# Antibody mutations at the surface of an archaeal TfoX domain

The target is a TfoX N-terminal domain-containing protein from Archaea.

Target sequence: MPSGANSLEKVRSVLPEITARKMMGEYLLYMDGILFGGIYDDRLLLKITKASSTMLKEYDSALPYDGGGEMILFSEPYDEELLKKVVMAMVPELRK

Starting antibody Fv, with VH and VL each numbered sequentially: VH: QVQLVQSGAEVKKPGSSVKVSCKASGGDFSKLSISWVRQAPGQGLEWMGGIVIRYDMANYAQKFQGRVTITADESSAYMELSSLRSEDTAVYYCATRDKNTNILNFLYWGQGTLVTVSS VL: DIQMTQSPSTLSASVGDRVTITCRASQNIFKVLAWYQQKPGKAPNLLIYKASKLLTGVPSRFSGSGSGTEFTLTISSLQPDDLATYYCQQRFDEVTFGQGTKVEVK

Here is the predicted structure of the unmutated complex.
């Protein structure tokens, strides 16, 4: 599997409210039913939104796959408080 | 440093197919993804699709869905365009990013392959 | 599908002039924009990524700016080696290029 269950468990330990859907060996991540990012090749990638790009000022970029669009790479070790704040701020933006 | 070398120019009739090759060297091919970009004479650049080598996973621009097939083997990527029309006359490039950096845009390009479609 | 529109299509300038090229996206792409230079008979060369980050080895007279839907490439003092066609590219959702801007000498 390109992304292992251990990578998902690390993210769920910070964000226990998320749900995940496995797709093509990767994980799609949902908060409150809203897709906000995924785990791709054991990397946590977040969608680029006003909140995520503003709160994560000097973020690294990555592709979920090389035909896809740019996302924000949220690197380990996770800043748990920042991750919680960013994801919670992204959800209202993505719901609209 | 990745080097991309493409197959030679081709002359094709309308309705036929063409398959252009792109041989990669100077890196770990299995970790690359290869995109295909074409340029008609006097026109701009147009992304056609690409392949993630490790997963053998191809993605296509909507305009080319159904006519283009992108594949790979141990050292080369291939782009096949079917049902050729005169409008498909273009230079076809393969390109890739630098996997060792945070730069996601196309840094390494093949030399281009001219495909001429004439009736 | 995100459309990228460049202006002008052709630009004539003298050596030493400040040159500005504009690229507009049909929707917000934040800073997910790159600029390429292409000389006749050659593959494109990457100049700028993330709207404003200059690739190593690119002369400092090149700069990029913008976010959202409007972006600019600036050449502070045009040199003969800068005569080329310039393309913007978004990579926020798939990949699309602008139609290009040809820079010519007056």
């Amino acid at each position: 599997m390109p992304s292992g269950a251990n990578s998902l468990e690390k993210v769920r330990s910070v964000l226990p409210e998320i749900t995940a859907r496995k797709m093509m060996g990767e994980y799609l991540l949902y908060m409150d039913g809203i897709l906000f990012g995924g785990i791709y090749d054991d990397r946590l990638l977040l969608k680029i939104t006003k909140a995520s790009s503003t709160m994560l000022k000097e973020y690294d970029s990555a592709l979920p796959y090389d035909g896809g669009g740019e996302m924000i790479l949220f690197s380990e070790p996770y800043d748990e408080e920042l991750l919680k704040k960013v994801v919670m701020a992204m959800v209202p933006e993505l719901r609209k | 440093q990745v080097q991309l070398v493409q197959s030679g120019a081709e002359v094709k009739k309308p309705g036929s197919s063409v398959k252009v090759s792109c041989k990669a060297s100077g890196g770990d091919f299995s970790k690359l993804s290869i995109s295909w970009v074409r340029q008609a004479p006097g026109q701009g650049l147009e992304w056609m699709g690409g392949i993630v080598i490790r997963y053998d996973m191809a993605n296509y621009a909507q305009k080319f869905q159904g006519r283009v097939t992108i594949t790979a083997d141990e050292s080369s990527a291939y782009m096949e365009l079917s049902s050729l029309r005169s409008e498909d006359t273009a230079v076809y490039y393969c390109a890739t990013r630098d996997k060792n950096t945070n730069i996601l845009n196309f840094l390494y390009w093949g030399q281009g392959t001219l495909v001429t479609v004439s009736s | 599908d995100i459309q990228m529109t460049q202006s002008p299509s052709t630009l004539s300038a003298s050596v030493g002039d400040r040159v500005t090229i504009t690229c507009r996206a049909s929707q917000n792409i934040f800073k997910v924009l790159a600029w390429y230079q292409q000389k006749p008979g050659k593959a494109p060369n990457l100049l700028i990524y993330k709207a404003s980050k200059l690739l190593t080895g690119v002369p400092s007279r090149f700069s990029g700016s913008g976010s959202g839907t409007e972006f600019t490439l600036t050449i502070s003092s045009l040199q003969p080696d800068d005569l080329a066609t310039y393309y913007c590219q978004q990579r926020f959702d798939e990949v699309t290029f602008g139609q290009g801007t040809k820079v010519e000498v007056k």

All structures and binding effects here come from computation rather than measurement.

## The VH loops and VL CDR-L1

The first candidate combines VH R54K and VL F30T. VH Arg54 forms a salt bridge with target Asp41, and VL Phe30 rests against target Ile48, Thr49 and Lys50. Does the pair improve predicted affinity over the starting sequence, our initial working design? No, predicted affinity is much poorer, and no reliable binding pose emerges. Lysine keeps the charge, whereas threonine gives up a broad aromatic surface, so F30T is the likelier cause.

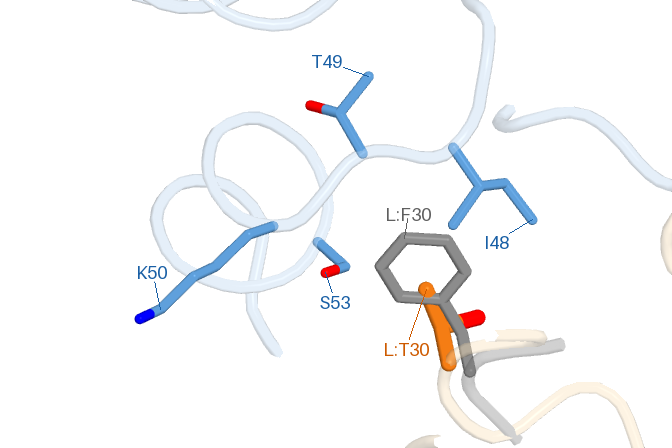
VL F30T beside target Ile48, Thr49 and Lys50, with the old side chain gray, the new one orange and target residues blue. The close-ups each come from a single predicted structure, whose polar contacts are dashed; some don't hold up in repeat predictions, and the text doesn't count them.

VH Val52 lies against target Asp66, and VH Asn102 against target Asp60. After VH V52I and N102D, does the antibody bind more or less avidly? Less avidly, the prediction suggests. The pose is uncertain, but a new carboxylate beside Asp60 could be repelled, and the extra bulk at 52 may also contribute.

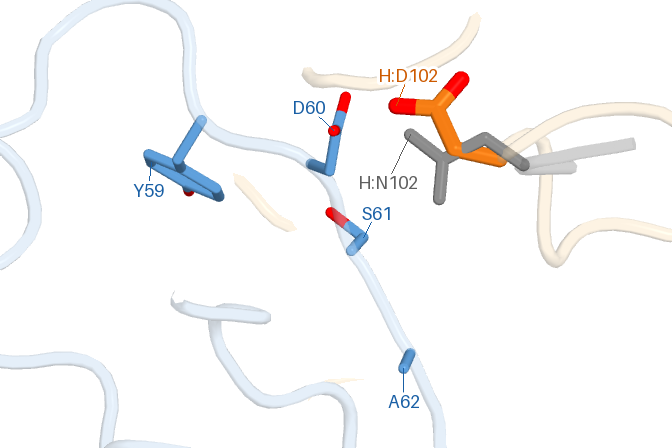
VH N102D near target Asp60 and Ser61.

VH N102R puts a positive charge in place of the asparagine touching target Asp60. What's the binding verdict? Indifferent: no real change is predicted, so the working design stays. Arg102 forms a salt bridge with Asp60, and VL Phe92 settles against target Ile48. An exposed ion pair may barely repay the cost of shedding water and restraining a flexible side chain.

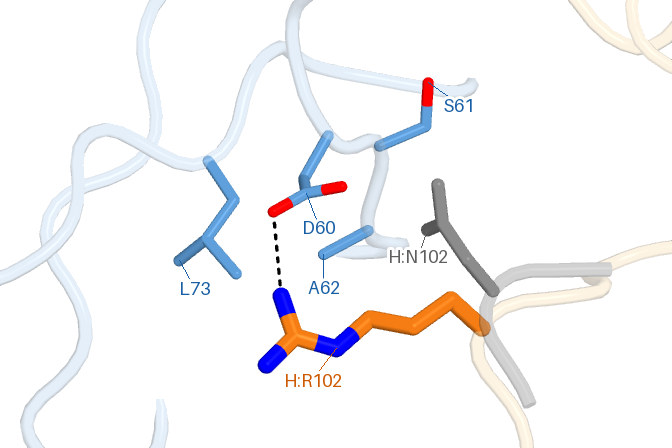
VH N102R with target Asp60 and Leu73.

VL Val32 sits against target Glu70, while VL Glu94 only grazes target Gly67 and Gly69. Do VL V32N and E94Y leave binding unchanged? No, predicted binding falls sharply, and the complex cannot be modelled with confidence. Asparagine may spoil a small nonpolar contact, or tyrosine may crowd the target's glycine-rich loop.

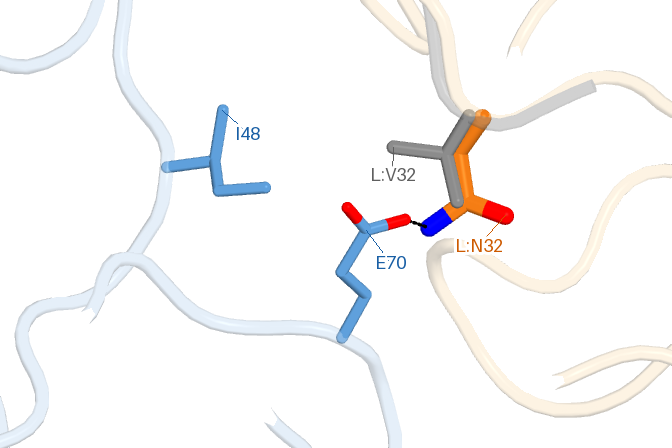
VL V32N near target Ile48 and Glu70.

## CDR-H2 and the CDR3 loops

VH Tyr55 brushes target Pro2, Glu26 and Asp41, and VH Leu104 nestles against target Ser61, Ala62, Leu63 and Glu70. If the antibody carried VH Y55I and L104P, would binding get stronger? No, it is predicted to weaken, with no dependable pose. Proline is the more natural suspect, since it shortens a well-packed side chain and constrains the CDR-H3 backbone.

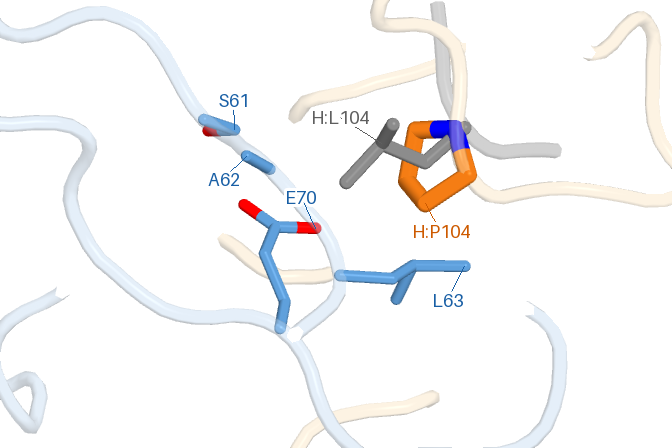
VH L104P with target Ser61, Ala62, Leu63 and Glu70.

VL Arg91 leans on target Leu63, hydrogen-bonds to the backbone of target Asp66, and shares a backbone-to-backbone hydrogen bond with target Glu70. Does VL R91I give better affinity than the working design has? No, computed affinity is poorer. The new contacts are unresolved, but isoleucine has neither arginine's reach nor a side-chain hydrogen-bond donor, which may matter beside this polar loop.

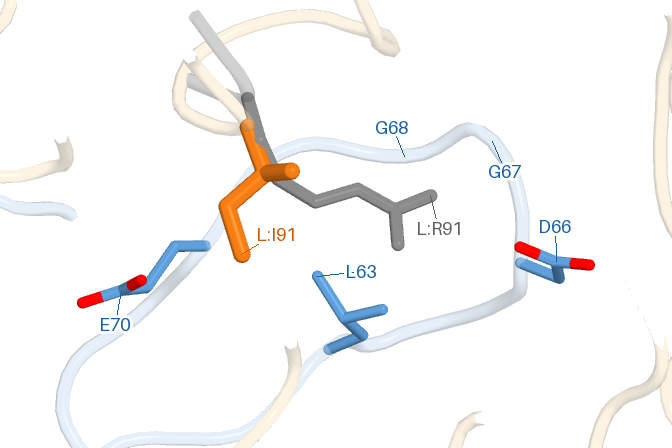
VL R91I near target Leu63, Asp66 and Glu70.

VH R54P replaces the arginine that pairs with target Asp41. Is binding then more or less avid? Apparently neither; predicted binding looks unchanged, and the mutation is not kept. Pro54 makes no consistent contact with the target, so the salt bridge seems dispensable. That adds to the suspicion of VL F30T in the first candidate.

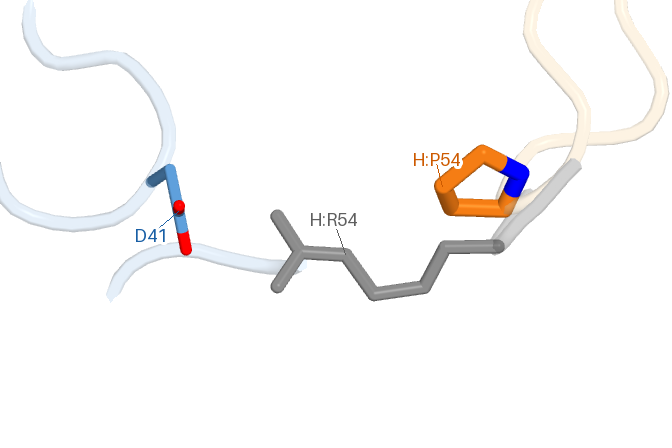
VH R54P beside target Asp41.

The next candidate carries VH Y55A, N102Q and L104V with VL K50H. In VH, Tyr55 skims target Pro2, Glu26 and Asp41, Asn102 touches target Asp60, and Leu104 covers target residues 61–63 and Glu70. VL Lys50 hydrogen-bonds to target Ser61 and the backbone of target Tyr59. What's the verdict? Unfavorable: weaker predicted binding, without a trustworthy pose. Valine and histidine may both fall short of their predecessors' partners, but no single mutation can be blamed.

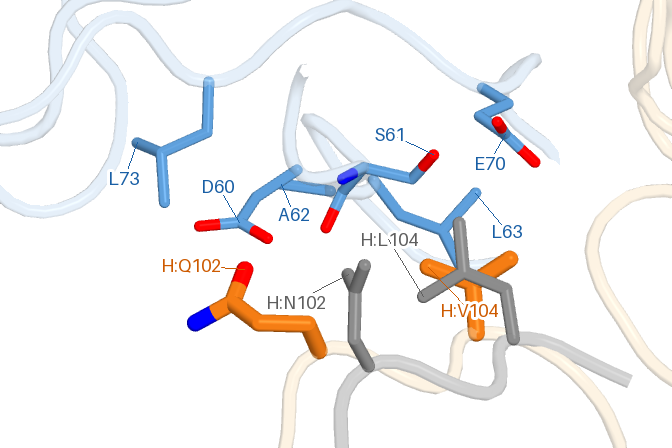
VH L104V and N102Q near target Asp60, Ser61, Leu63 and Glu70.

VH L104I reshapes the side chain lying on target residues 61–63 and Glu70, and VL E94D shortens one that hardly reaches target Gly67 and Gly69. Does this pair leave binding unchanged? No, predicted binding goes down and the pose becomes unclear. Isoleucine branches closer to the backbone than leucine and may fit less well, though the aspartate could share responsibility.

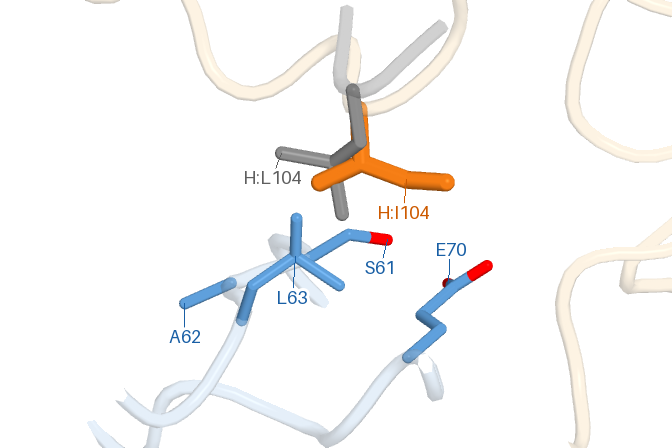
VH L104I with target Ser61, Ala62, Leu63 and Glu70.

## Around the target's Asp66–Glu70 loop

VH Ser33 hydrogen-bonds to target Asp66. In VL, Val32 touches target Glu70, Arg91 engages target Leu63, Asp66 and Glu70, and Phe92 lightly meets target Ile48, Gly69 and Glu70. Would VH S33M with VL V32I, R91E and F92I strengthen binding? No, it is expected to weaken greatly. No convincing pose is found. Methionine cannot replace serine's hydroxyl, and glutamate brings negative charge to an acidic loop, so either could be costly.

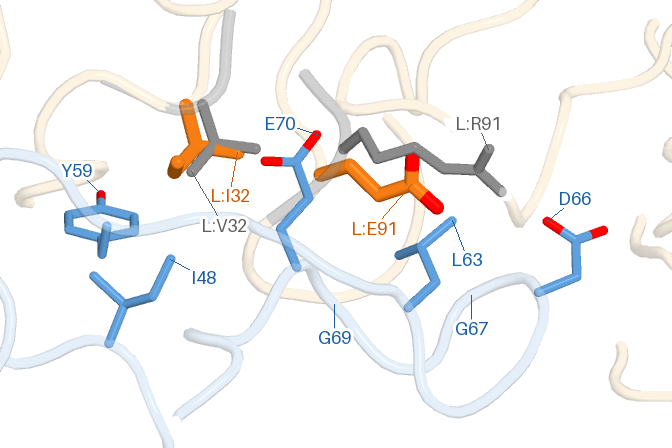
VL R91E and V32I near target Leu63, Asp66 and Glu70.

Another candidate joins VH S33E and L104R to VL V32A and D93N. VH Ser33 bonds to target Asp66, VH Leu104 and VL Val32 both meet target Glu70, and VL Asp93 just reaches target Gly69. Leu104 also lies along target residues 61–63. Does affinity improve? No, modelled affinity is far poorer, and the placement is unreliable. Glutamate facing Asp66 is a plausible cause, as are crowding by arginine and lost packing at VL 32.

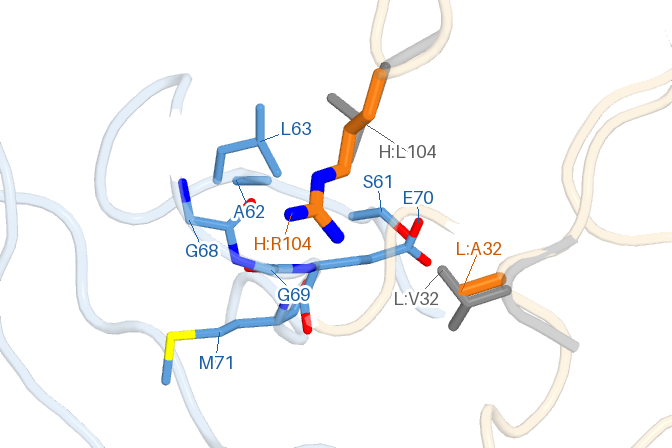
VH L104R and VL V32A, laid onto the working design's pose, near target Leu63 and Glu70.

VH Y55F removes a hydroxyl from the ring loosely touching target Pro2, Glu26 and Asp41. VL R91N shortens the residue that contacts target Leu63, Asp66 and Glu70. With both, does the antibody bind more or less avidly? Less avidly, by prediction. No pose is firm enough to show why, but asparagine, although polar, may be too short to bond with this loop.

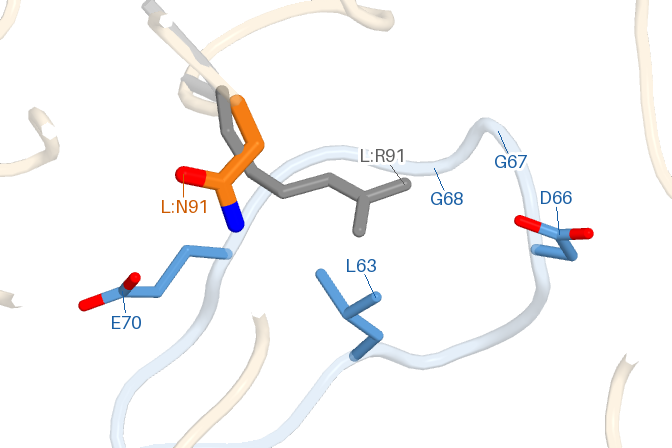
VL R91N beside target Leu63, Asp66 and Glu70.

Now take VH N102R and L104Q with VL F92Y and E94G. VH Asn102 contacts target Asp60, and VH Leu104 contacts target residues 61–63 and Glu70. VL Phe92 is in slight contact with target Ile48, Gly69 and Glu70, and VL Glu94 with target Gly67 and Gly69. What's the binding verdict? Favorable: stronger binding is predicted, and all four mutations enter the working design.

VH Gln104 keeps leucine's packing and adds a hydrogen bond to the Ser61 backbone. VL Tyr92 packs against Ile48 and hydrogen-bonds to its backbone. VH Arg102 lies on Asp60 and target Leu73, VL Gly94 barely meets Gly67, and the unmutated VH Arg97 gains a salt bridge with Asp66. The new bonds may help, as may removing an acid near an acidic loop. Credit cannot be divided, although N102R alone made no clear difference.

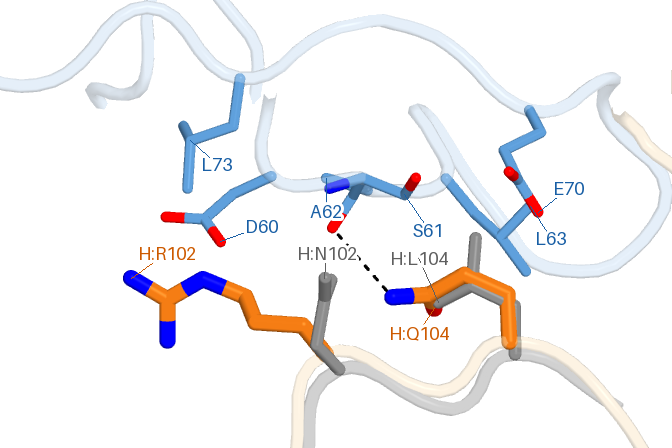
VH L104Q and N102R with target Asp60, Ser61, Ala62 and Leu73.

In this working design, VL Arg91 still rests on target Leu63 and shares its backbone hydrogen bond with target Glu70. Does VL R91V leave binding unchanged? No, computed binding drops steeply, leaving no credible pose. Valine has the same backbone groups, so its side chain is presumably at fault. Like isoleucine, it is nonpolar and branches next to the backbone.

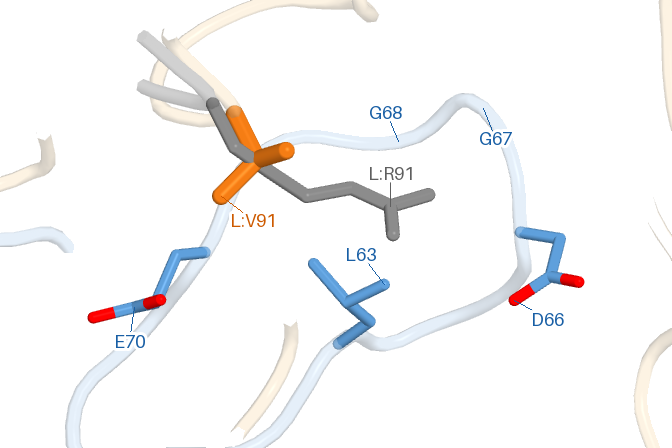
VL R91V near target Leu63, Asp66 and Glu70.

VH V52Y enlarges the valine against target Asp66, while VL R91Q replaces the arginine at target Leu63 and Glu70. If the antibody carried both, would binding get stronger? Yes, it is predicted to strengthen, and both are carried forward.

VL Gln91 keeps the backbone bond to Glu70 and adds another hydrogen bond to that residue, while VH Tyr52 only grazes Asp66. VH Met57 loses its packing on target Tyr65, and VH Gln104 its packing on Leu63. Glutamine may offer reach that asparagine lacks, without glutamate's charge. Those substitutions were tried in a different background, however, and Tyr52 may contribute to the gain.

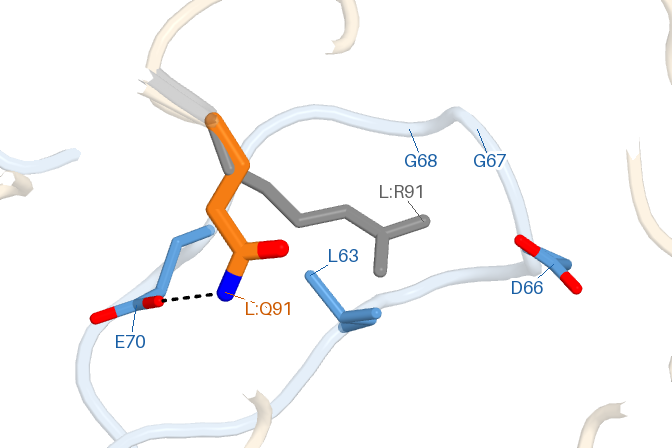
VL R91Q with target Leu63, Asp66 and Glu70.

## CDR-H2 and the target's N-terminus

VH Tyr55 now lies against target Met1 and Asp41, hydrogen-bonding to the latter. Does VH Y55S give better affinity than the working design has? Yes, predicted affinity is better, and the mutation is adopted. Ser55 keeps contact with Met1 but loses Asp41, so the contacts do not explain the gain. A smaller side chain may let the loop settle more easily.

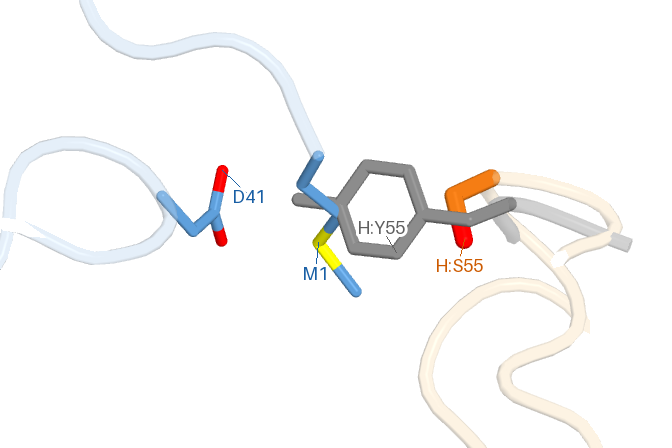
VH Y55S beside target Met1 and Asp41.

VH Arg54 at this point only brushes target Met1 and Asp41. After VH R54S, is binding more or less avid? Apparently neither; the prediction is about the same, and arginine stays. Ser54 touches Met1 only lightly, which fits the earlier sign that this position contributes little.

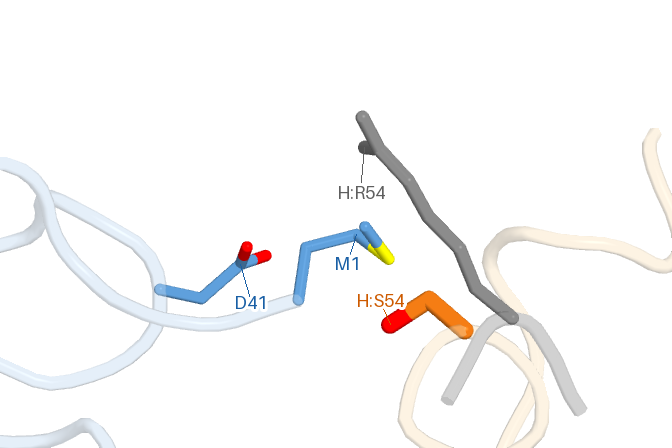
VH R54S near target Met1 and Asp41.

## What this target wants from a binder

The best design carries VH V52Y, Y55S, N102R and L104Q with VL R91Q, F92Y and E94G. It is predicted to bind far better than the starting antibody, and its modelled interface is of moderate confidence.

Final sequence: VH: QVQLVQSGAEVKKPGSSVKVSCKASGGDFSKLSISWVRQAPGQGLEWMGGIYIRSDMANYAQKFQGRVTITADESSAYMELSSLRSEDTAVYYCATRDKNTRIQNFLYWGQGTLVTVSS VL: DIQMTQSPSTLSASVGDRVTITCRASQNIFKVLAWYQQKPGKAPNLLIYKASKLLTGVPSRFSGSGSGTEFTLTISSLQPDDLATYYCQQQYDGVTFGQGTKVEVK

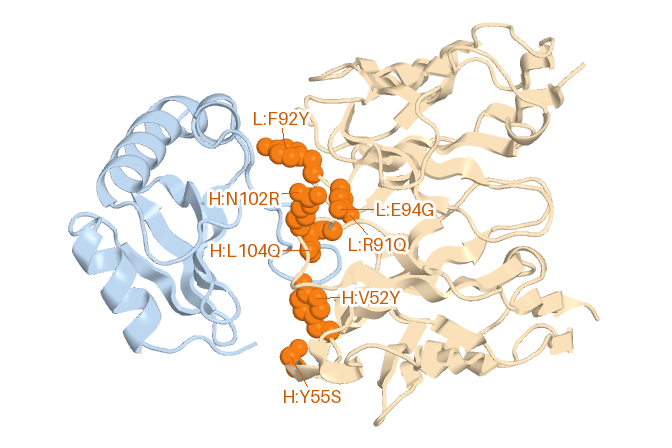
The final complex, with the target pale blue, the antibody pale orange and side chains that differ from the start as orange spheres.

The predictions favor hydrogen-bond donors and positive charge along the target's acidic loop from Glu58 to Glu70. Target Asp66 is held by VH Ser33, Ser35 and Arg97, and target Glu70 by VL Gln91, with the small nonpolar VL Val32 alongside. VL Lys53 pairs with target Glu58, and VL Lys50 bonds to the target Tyr59 backbone. VL 91 appears to need a long polar side chain, glutamine or arginine. VH 104, against target Ser61 and Ala62, accommodates glutamine or leucine, both unbranched next to the backbone.

Nonpolar packing completes the modelled interface. VL Phe30 covers target Ile48, Thr49 and the helical Lys50, while VL Tyr92 bonds to the Ile48 backbone. VH Met57 and Asn59 meet target Tyr65, and VH Trp47 meets target Gly67. Near target Met1, serine is favored over tyrosine at VH 55, and VH 54 tolerates proline or serine.

The clearest thing to avoid is isoleucine or valine at VL 91. Evidence from combined mutations also argues against new acids at VH 33, VH 102 or VL 91, against proline, valine, isoleucine or arginine at VH 104, and against replacing VL Phe30 or Val32. A salt bridge alone is a poor guide, since neither gaining one at target Asp60 nor losing one at target Asp41 clearly changes predicted binding.